# Reading a minibinder interface on deoxycytidylate deaminase

The target is deoxycytidylate deaminase, the enzyme that converts dCMP to dUMP. Its binding site combines an N-terminal helix, a strand with its flanking loops, and a later helix, offering both nonpolar and polar surfaces.

Target sequence: MGFASLAATMSKDSTQVGAAIIGPGGEIRMTGYNGPPQRVEDRPERRERPAKYLYASHAEANAIAFAARNGIRTENCTMYVTHHPCSSCAKSIIQAGIRCVVIGSGTTSMPSEEFEAARQMFVEADVKIAKP

Starting binder, 91 residues: SREEEEQRKNESRLRFVKNQALMFRDNRVGEDEAEEFIRAIIEELRVPEEMAERLIRLLRRLMRARSREEVERIYRESLREYREEMRRRRQ

Predicted complex (target, then binder):
Amino acid sequence: MGFASLAATMSKDSTQVGAAIIGPGGEIRMTGYNGPPQRVEDRPERRERPAKYLYASHAEANAIAFAARNGIRTENCTMYVTHHPCSSCAKSIIQAGIRCVVIGSGTTSMPSEEFEAARQMFVEADVKIAKP
Amino acid sequence: SREEEEQRKNESRLRFVKNQALMFRDNRVGEDEAEEFIRAIIEELRVPEEMAERLIRLLRRLMRARSREEVERIYRESLREYREEMRRRRQ
Repeated sequence: MGFASLAATMSKDSTQVGAAIIGPGGEIRMTGYNGPPQRVEDRPERRERPAKYLYASHAEANAIAFAARNGIRTENCTMYVTHHPCSSCAKSIIQAGIRCVVIGSGTTSMPSEEFEAARQMFVEADVKIAKP
Repeated sequence: SREEEEQRKNESRLRFVKNQALMFRDNRVGEDEAEEFIRAIIEELRVPEEMAERLIRLLRRLMRARSREEVERIYRESLREYREEMRRRRQ
């Protein structure tokens, strides 16, 4: 969990979320934190609700997207994330071939059904859910 | 063997620094902030001092590179140098 927490500190968002992708051999492969996509302007008004729901990318999605962009394999990896993934990020995690998600104690302000759906998809896809 | 395992770990650390540098450059993270982050990762991994200094030297070169091509070239050079050093130590 330390790597995900360290990645979270890079976020400029009021709710700092971090993620780390760890290989099957225990090696750190990539980190991510929430914020607007690369080269998308990080305007102060875009950090406020409701605009932040449109412009900010989730830490999980950012870590996976950068891995894909740079040929970093995510198959059979473990993701550590400071906050419970929403349903959208759960889909990305599953499709990236990640087999285990270690979820910290943080909770975002999304509806509870987002987290319920995420957990259900992880179970159905045989993605292990663990706590630190 | 322990030596082979440690070398594989260190090679993955060199690659991680290169990948993070690419992200930092694309996100326009400053060299000082990037170094602070990598030093925190090094501490969390409990990387031996000699290797830690190698990783920081690599990061500095990567952050100062003029292009993505130069980042990749610097990384490959660093990896080659490390492998040669390990080969010499095994003889």

All structures and binding outcomes here are computed, with no experimental measurement behind them.

The binder's first helix lies against the target's strand (R29 to Y33) and reaches its F66. The second helix covers the target's F3, L6 and M10, while the fourth brings binder R68 near the target's R69 and N70. Each step tests replacements in the running best, initially this starting binder.

## Step 1: F24L, I41V, E44Q

Predicted binding is much weaker, and no reliable pose emerges. Binder F24 normally rests on target M10, and I41 and E44 on target F3. Shrinking two nonpolar side chains may loosen this packing, but the three replacements cannot be separated.

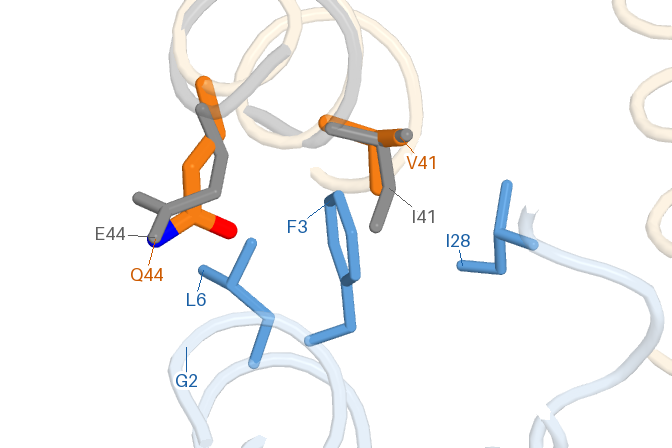
E44Q and I41V near target F3 and L6, with old side chains gray, new ones orange and target residues blue. Here and below, any dashes link polar atoms that lie close in one sampled model; only those that persist from model to model count as bonds in the text.

## Step 2: I42L, L45A, E50R

The variant scores about level with the running best and is not kept. Binder positions 42 and 50 make no lasting target contact, before or after. Alanine at 45 still reaches target F3, so leucine's bulk seems dispensable.

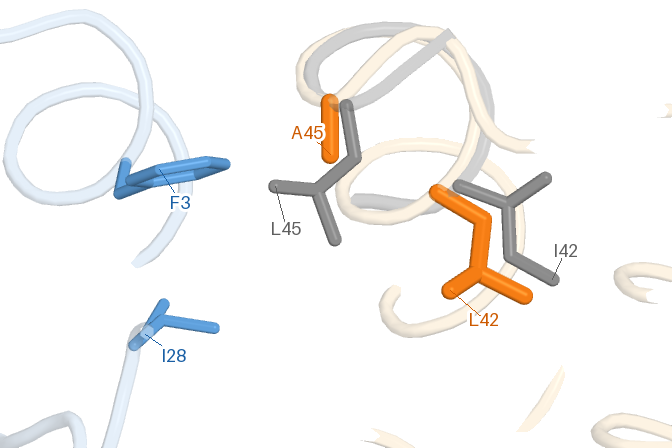
L45A and I42L with target F3 and I28.

## Step 3: E33Y

The calculation strongly disfavors this replacement and finds no dependable pose. Binder E33 lies against target M10 and forms a salt bridge with target K12. A rigid aromatic ring may fit poorly where a flexible, charged chain sat.

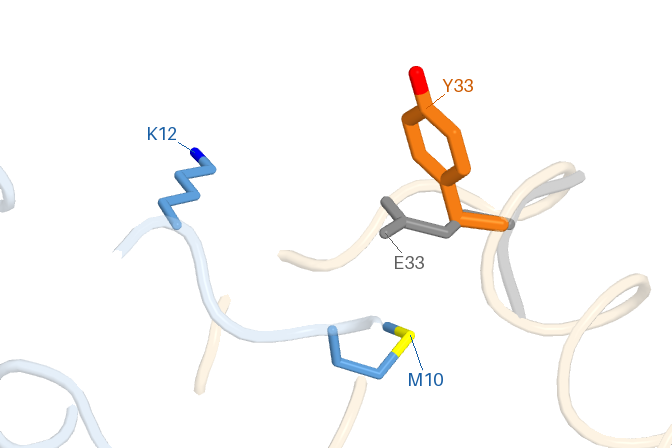
E33Y beside target M10 and K12.

## Step 4: Q20R

Predicted affinity is far lower, leaving the binder's placement uncertain. Binder Q20 hydrogen-bonds to target T31. Arginine is longer and can only donate hydrogen bonds, so it probably cannot reproduce the amide's fit.

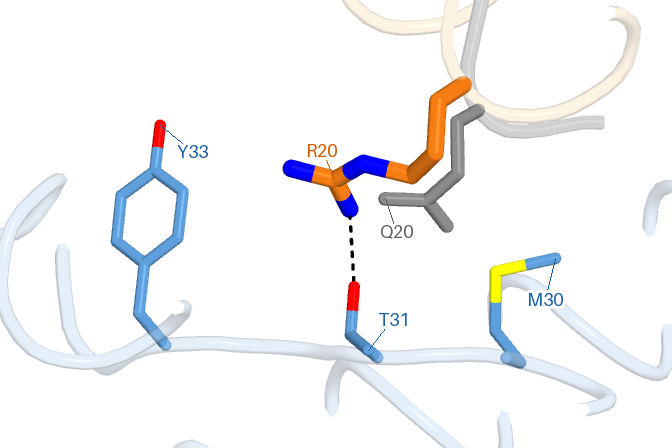
Q20R with target M30, T31 and Y33.

## Step 5: N27A, E44D, R68K

This set scores below the running best. Binder A27 touches target Q38 but loses the hydrogen bond to target Y33. Binder D44 still meets target F3, while K68 stays near the like-charged target R69 and drops the bond to N70. Either missing bond could contribute.

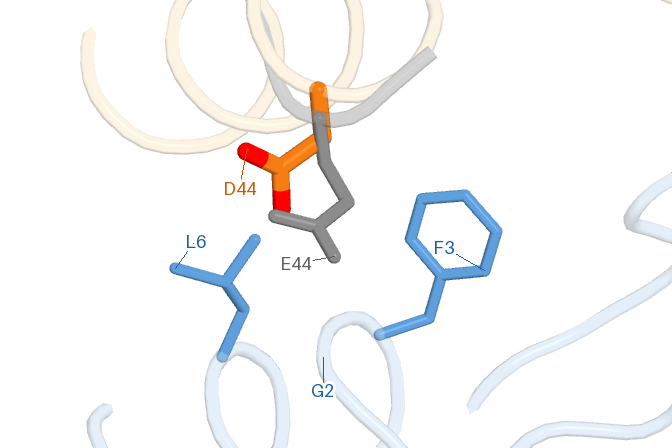
E44D near target G2, F3 and L6.

## Step 6: S12D, L22P, F24Y, E33D

Predicted binding is far weaker, with no trustworthy pose. Aspartate at binder position 12 would put negative charge beside target E27. Proline could break the helix where binder L22 meets target F66, and the other two replacements alter side chains touching target M10. Any could be responsible.

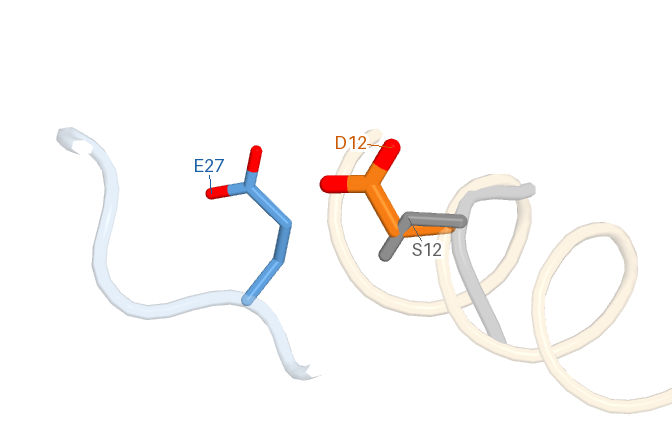
S12D beside target E27.

## Step 7: F16I, N27M, E33Y, R68K

The variant scores far below the running best and has no settled pose. E33Y did this alone, so little can be learned about the others, including the loss of binder F16's ring from target residues I28 to T31.

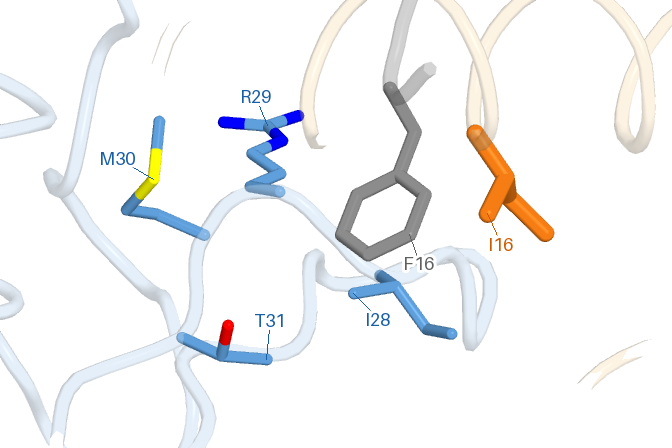
F16I against target I28, R29, M30 and T31.

## Step 8: D26S, F37Y, R68K

These replacements are predicted to weaken binding sharply, and the pose is unresolved. Serine cannot keep binder D26's salt bridge to target R69. Tyrosine adds a hydroxyl where binder F37 nestles among target L6, M10 and T31, which may be costly, though no replacement is isolated.

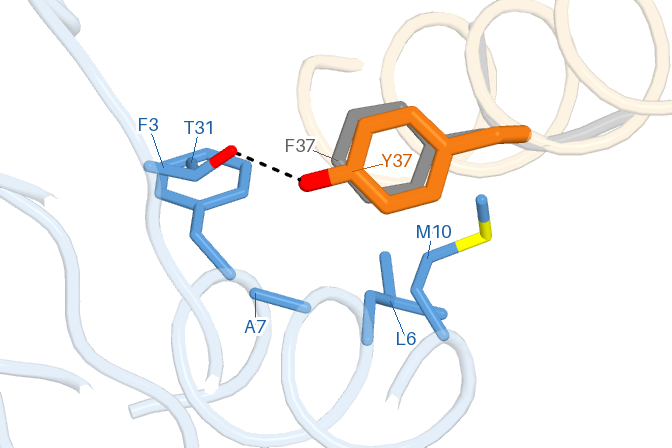
F37Y among target F3, L6, A7, M10 and T31.

## Step 9: M23Q, N27D, I41V

Predicted affinity is lower. Binder D27 hydrogen-bonds to both target Y33 and Q38, and V41 still touches target F3, but binder F37 loses contact with target T31. Binder Q23 sits on target M30 and F66 as methionine did, and its polar amide may suit that greasy surface less well.

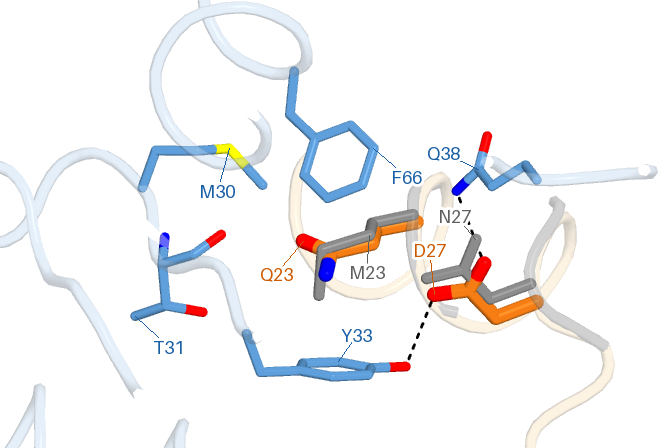
M23Q and N27D with target M30, Y33, Q38 and F66.

## Step 10: E33R

The calculation favors E33R, which is carried into the running best. Binder R33 gives up the salt bridge to target K12, keeps the contact with M10 and hydrogen-bonds to T9. Binder F37 also gains contact with target A7. The salt bridge is evidently dispensable, and a long, flexible hydrogen-bond donor seems to suit this spot.

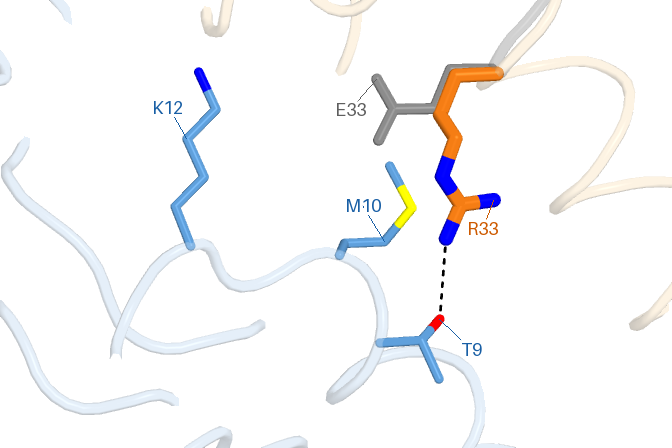
E33R with target T9, M10 and K12.

## Step 11: F16R

Predicted binding is much weaker, and no convincing pose remains. Binder F16 spreads over target I28, R29, M30 and T31. Arginine removes that ring and would bring positive charge near target R29, both plausible penalties.

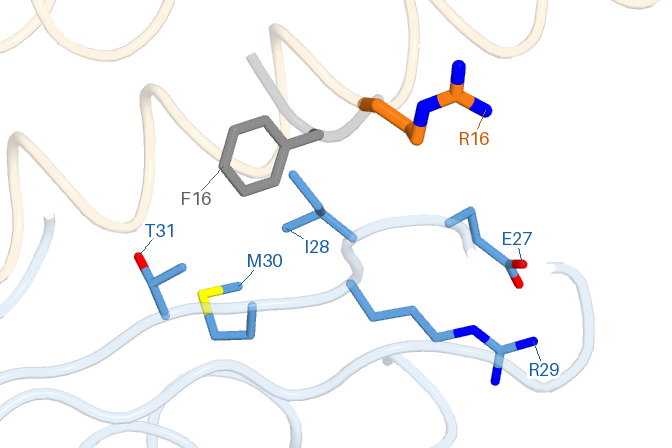
F16R beside target E27 through T31.

## Step 12: R13L, D26L, L45A

This trio scores above the running best and replaces it. Binder L26 exchanges the salt bridge to target R69 for packing against Q38, F66 and R69, although binder L22 leaves target F66. Binder R68 no longer crowds target R69 with like charge. Binder L13 grazes target I28, and A45 stays on target F3. The added nonpolar cover is a plausible contributor, but is not tested alone.

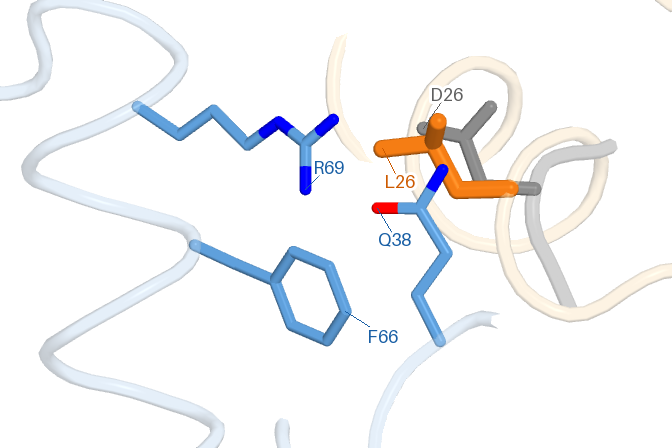
D26L with target Q38, F66 and R69.

## Step 13: N27R, G30S, A40G, V47A

Predicted affinity is higher, and all four replacements are carried forward. Where binder N27 offered a hydrogen bond, R27 bonds to target Y33's backbone and lies along the rings of Y33 and F66. Binder G40 only brushes target L6, and positions 30 and 47 remain off the interface. The new aromatic packing may explain the gain, although the credit cannot be divided.

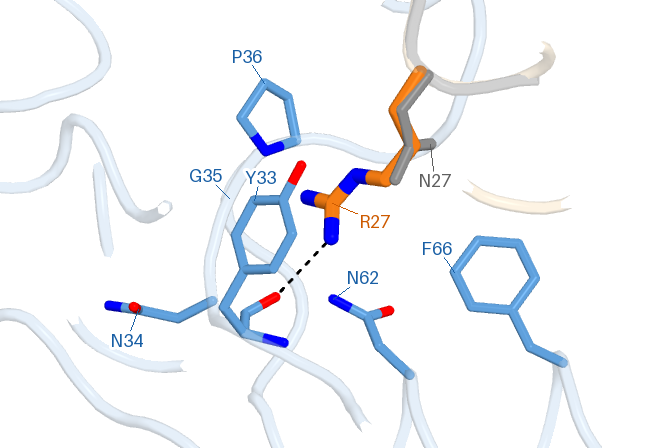
N27R near target Y33, N62 and F66.

## Step 14: R27D, R33E, F37Y, I41V

The calculation heavily disfavors this combination. Binder D27 leaves target Y33 and F66 for Q38, and E33 has no persistent partner. Binder Y37 hydrogen-bonds to target T31 and V41 adds target L6, but binder Q20 loses its bond to the target T31 backbone and M23 slips off target M30. The new contacts apparently cannot offset the losses.

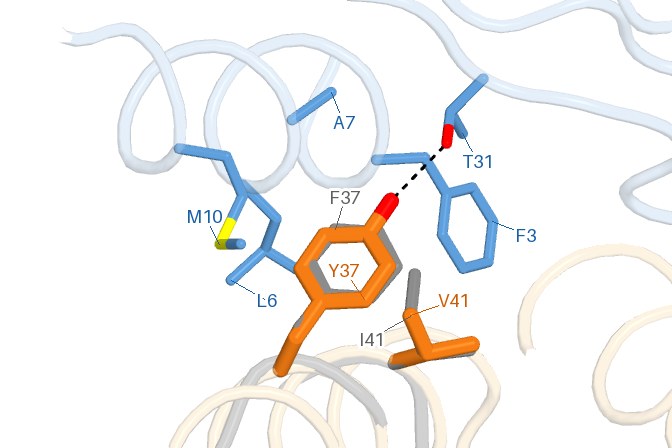
F37Y and I41V with target F3, L6, M10 and T31.

## Step 15: R27L

Predicted binding is essentially unchanged, so arginine stays. Binder L27 lacks the backbone hydrogen bond but covers target Y33, Q38 and F66, while binder N19 gains a bond to target N70. This suggests that covering the rings matters more than positive charge.

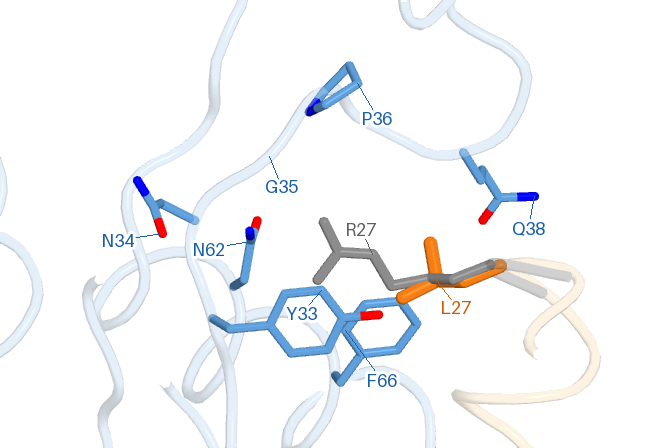
R27L near target Y33, Q38 and F66.

## Step 16: F16Y, G40I, A45F

The variant scores far below the running best. Binder I40 presses on target L6, and F45 reaches target F3 and I28. However, binder Y16 loses contact with target T31, and binder Q20 loses its bond to that residue's backbone. The added bulk may displace the first helix.

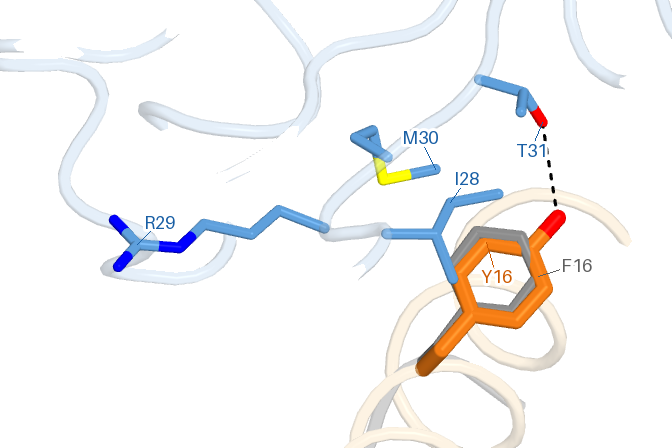
F16Y against target I28, R29, M30 and T31.

## Step 17: S12F, Q20L, F37M, R68E

Predicted affinity drops steeply, with no credible pose. Leucine cannot make binder Q20's hydrogen bonds to target T31, and methionine removes binder F37's ring from the target's N-terminal helix. The other replacements add bulk beside target E27 and reverse the charge near target R69 and N70, so the cause is unassigned.

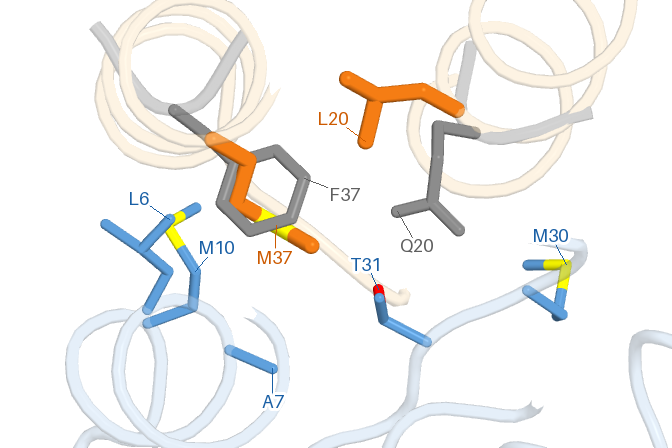
F37M and Q20L laid onto the earlier design's pose, with target L6, A7, M10, M30 and T31.

## Step 18: L13M, F16Y, F37V

This set is predicted to weaken binding greatly. Binder M13 merely skims target I28, as leucine did, and Y16 keeps its packing while hydrogen-bonding to target T31. Binder V37 retains only target M10, losing L6, A7 and T31. That lost cover is a likely cause, though F16Y may contribute.

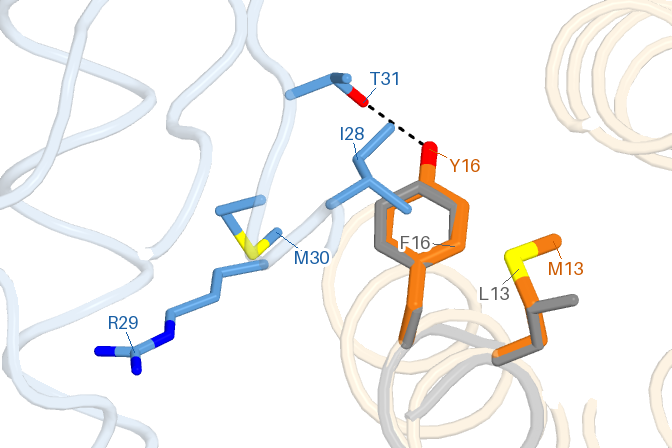
F16Y and L13M with target I28, R29, M30 and T31.

## The final design

The best design overall comes from step 13 and carries R13L, D26L, N27R, G30S, E33R, A40G, L45A and V47A. Its predicted binding is much stronger than the starting binder's, and its interface is modelled with confidence.

Final sequence: SREEEEQRKNESLLRFVKNQALMFRLRRVSEDRAEEFIRGIIEEARAPEEMAERLIRLLRRLMRARSREEVERIYRESLREYREEMRRRRQ

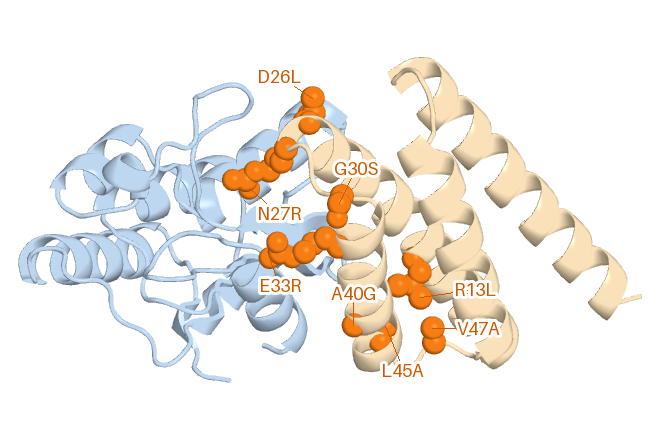
The final complex, with the target pale blue, the binder pale orange and side chains differing from the start as orange spheres.

## What this target wants

The predictions favor phenylalanine at binder position 16, across the target's strand, and glutamine at 20, hydrogen-bonded to target T31. They also appear to favor phenylalanine at 37, against target L6, A7 and M10, although it is never changed alone. At binder position 33, arginine is preferred to glutamate, reaching target T9 and M10.

Around target F66, the favored designs supply packing from methionine at binder position 23, leucine at 26, and arginine or leucine at 27. Binder F24 and I41 cover target M10 and F3, and small residues are tolerated at binder positions 40 and 45.

The clearest replacements to avoid, on these predictions, are F16R, Q20R and E33Y. Combinations that shrink binder position 37, put aspartate at 27, or add hydroxyls to the rings at 16 or 37 are also disfavored, even when they form new hydrogen bonds.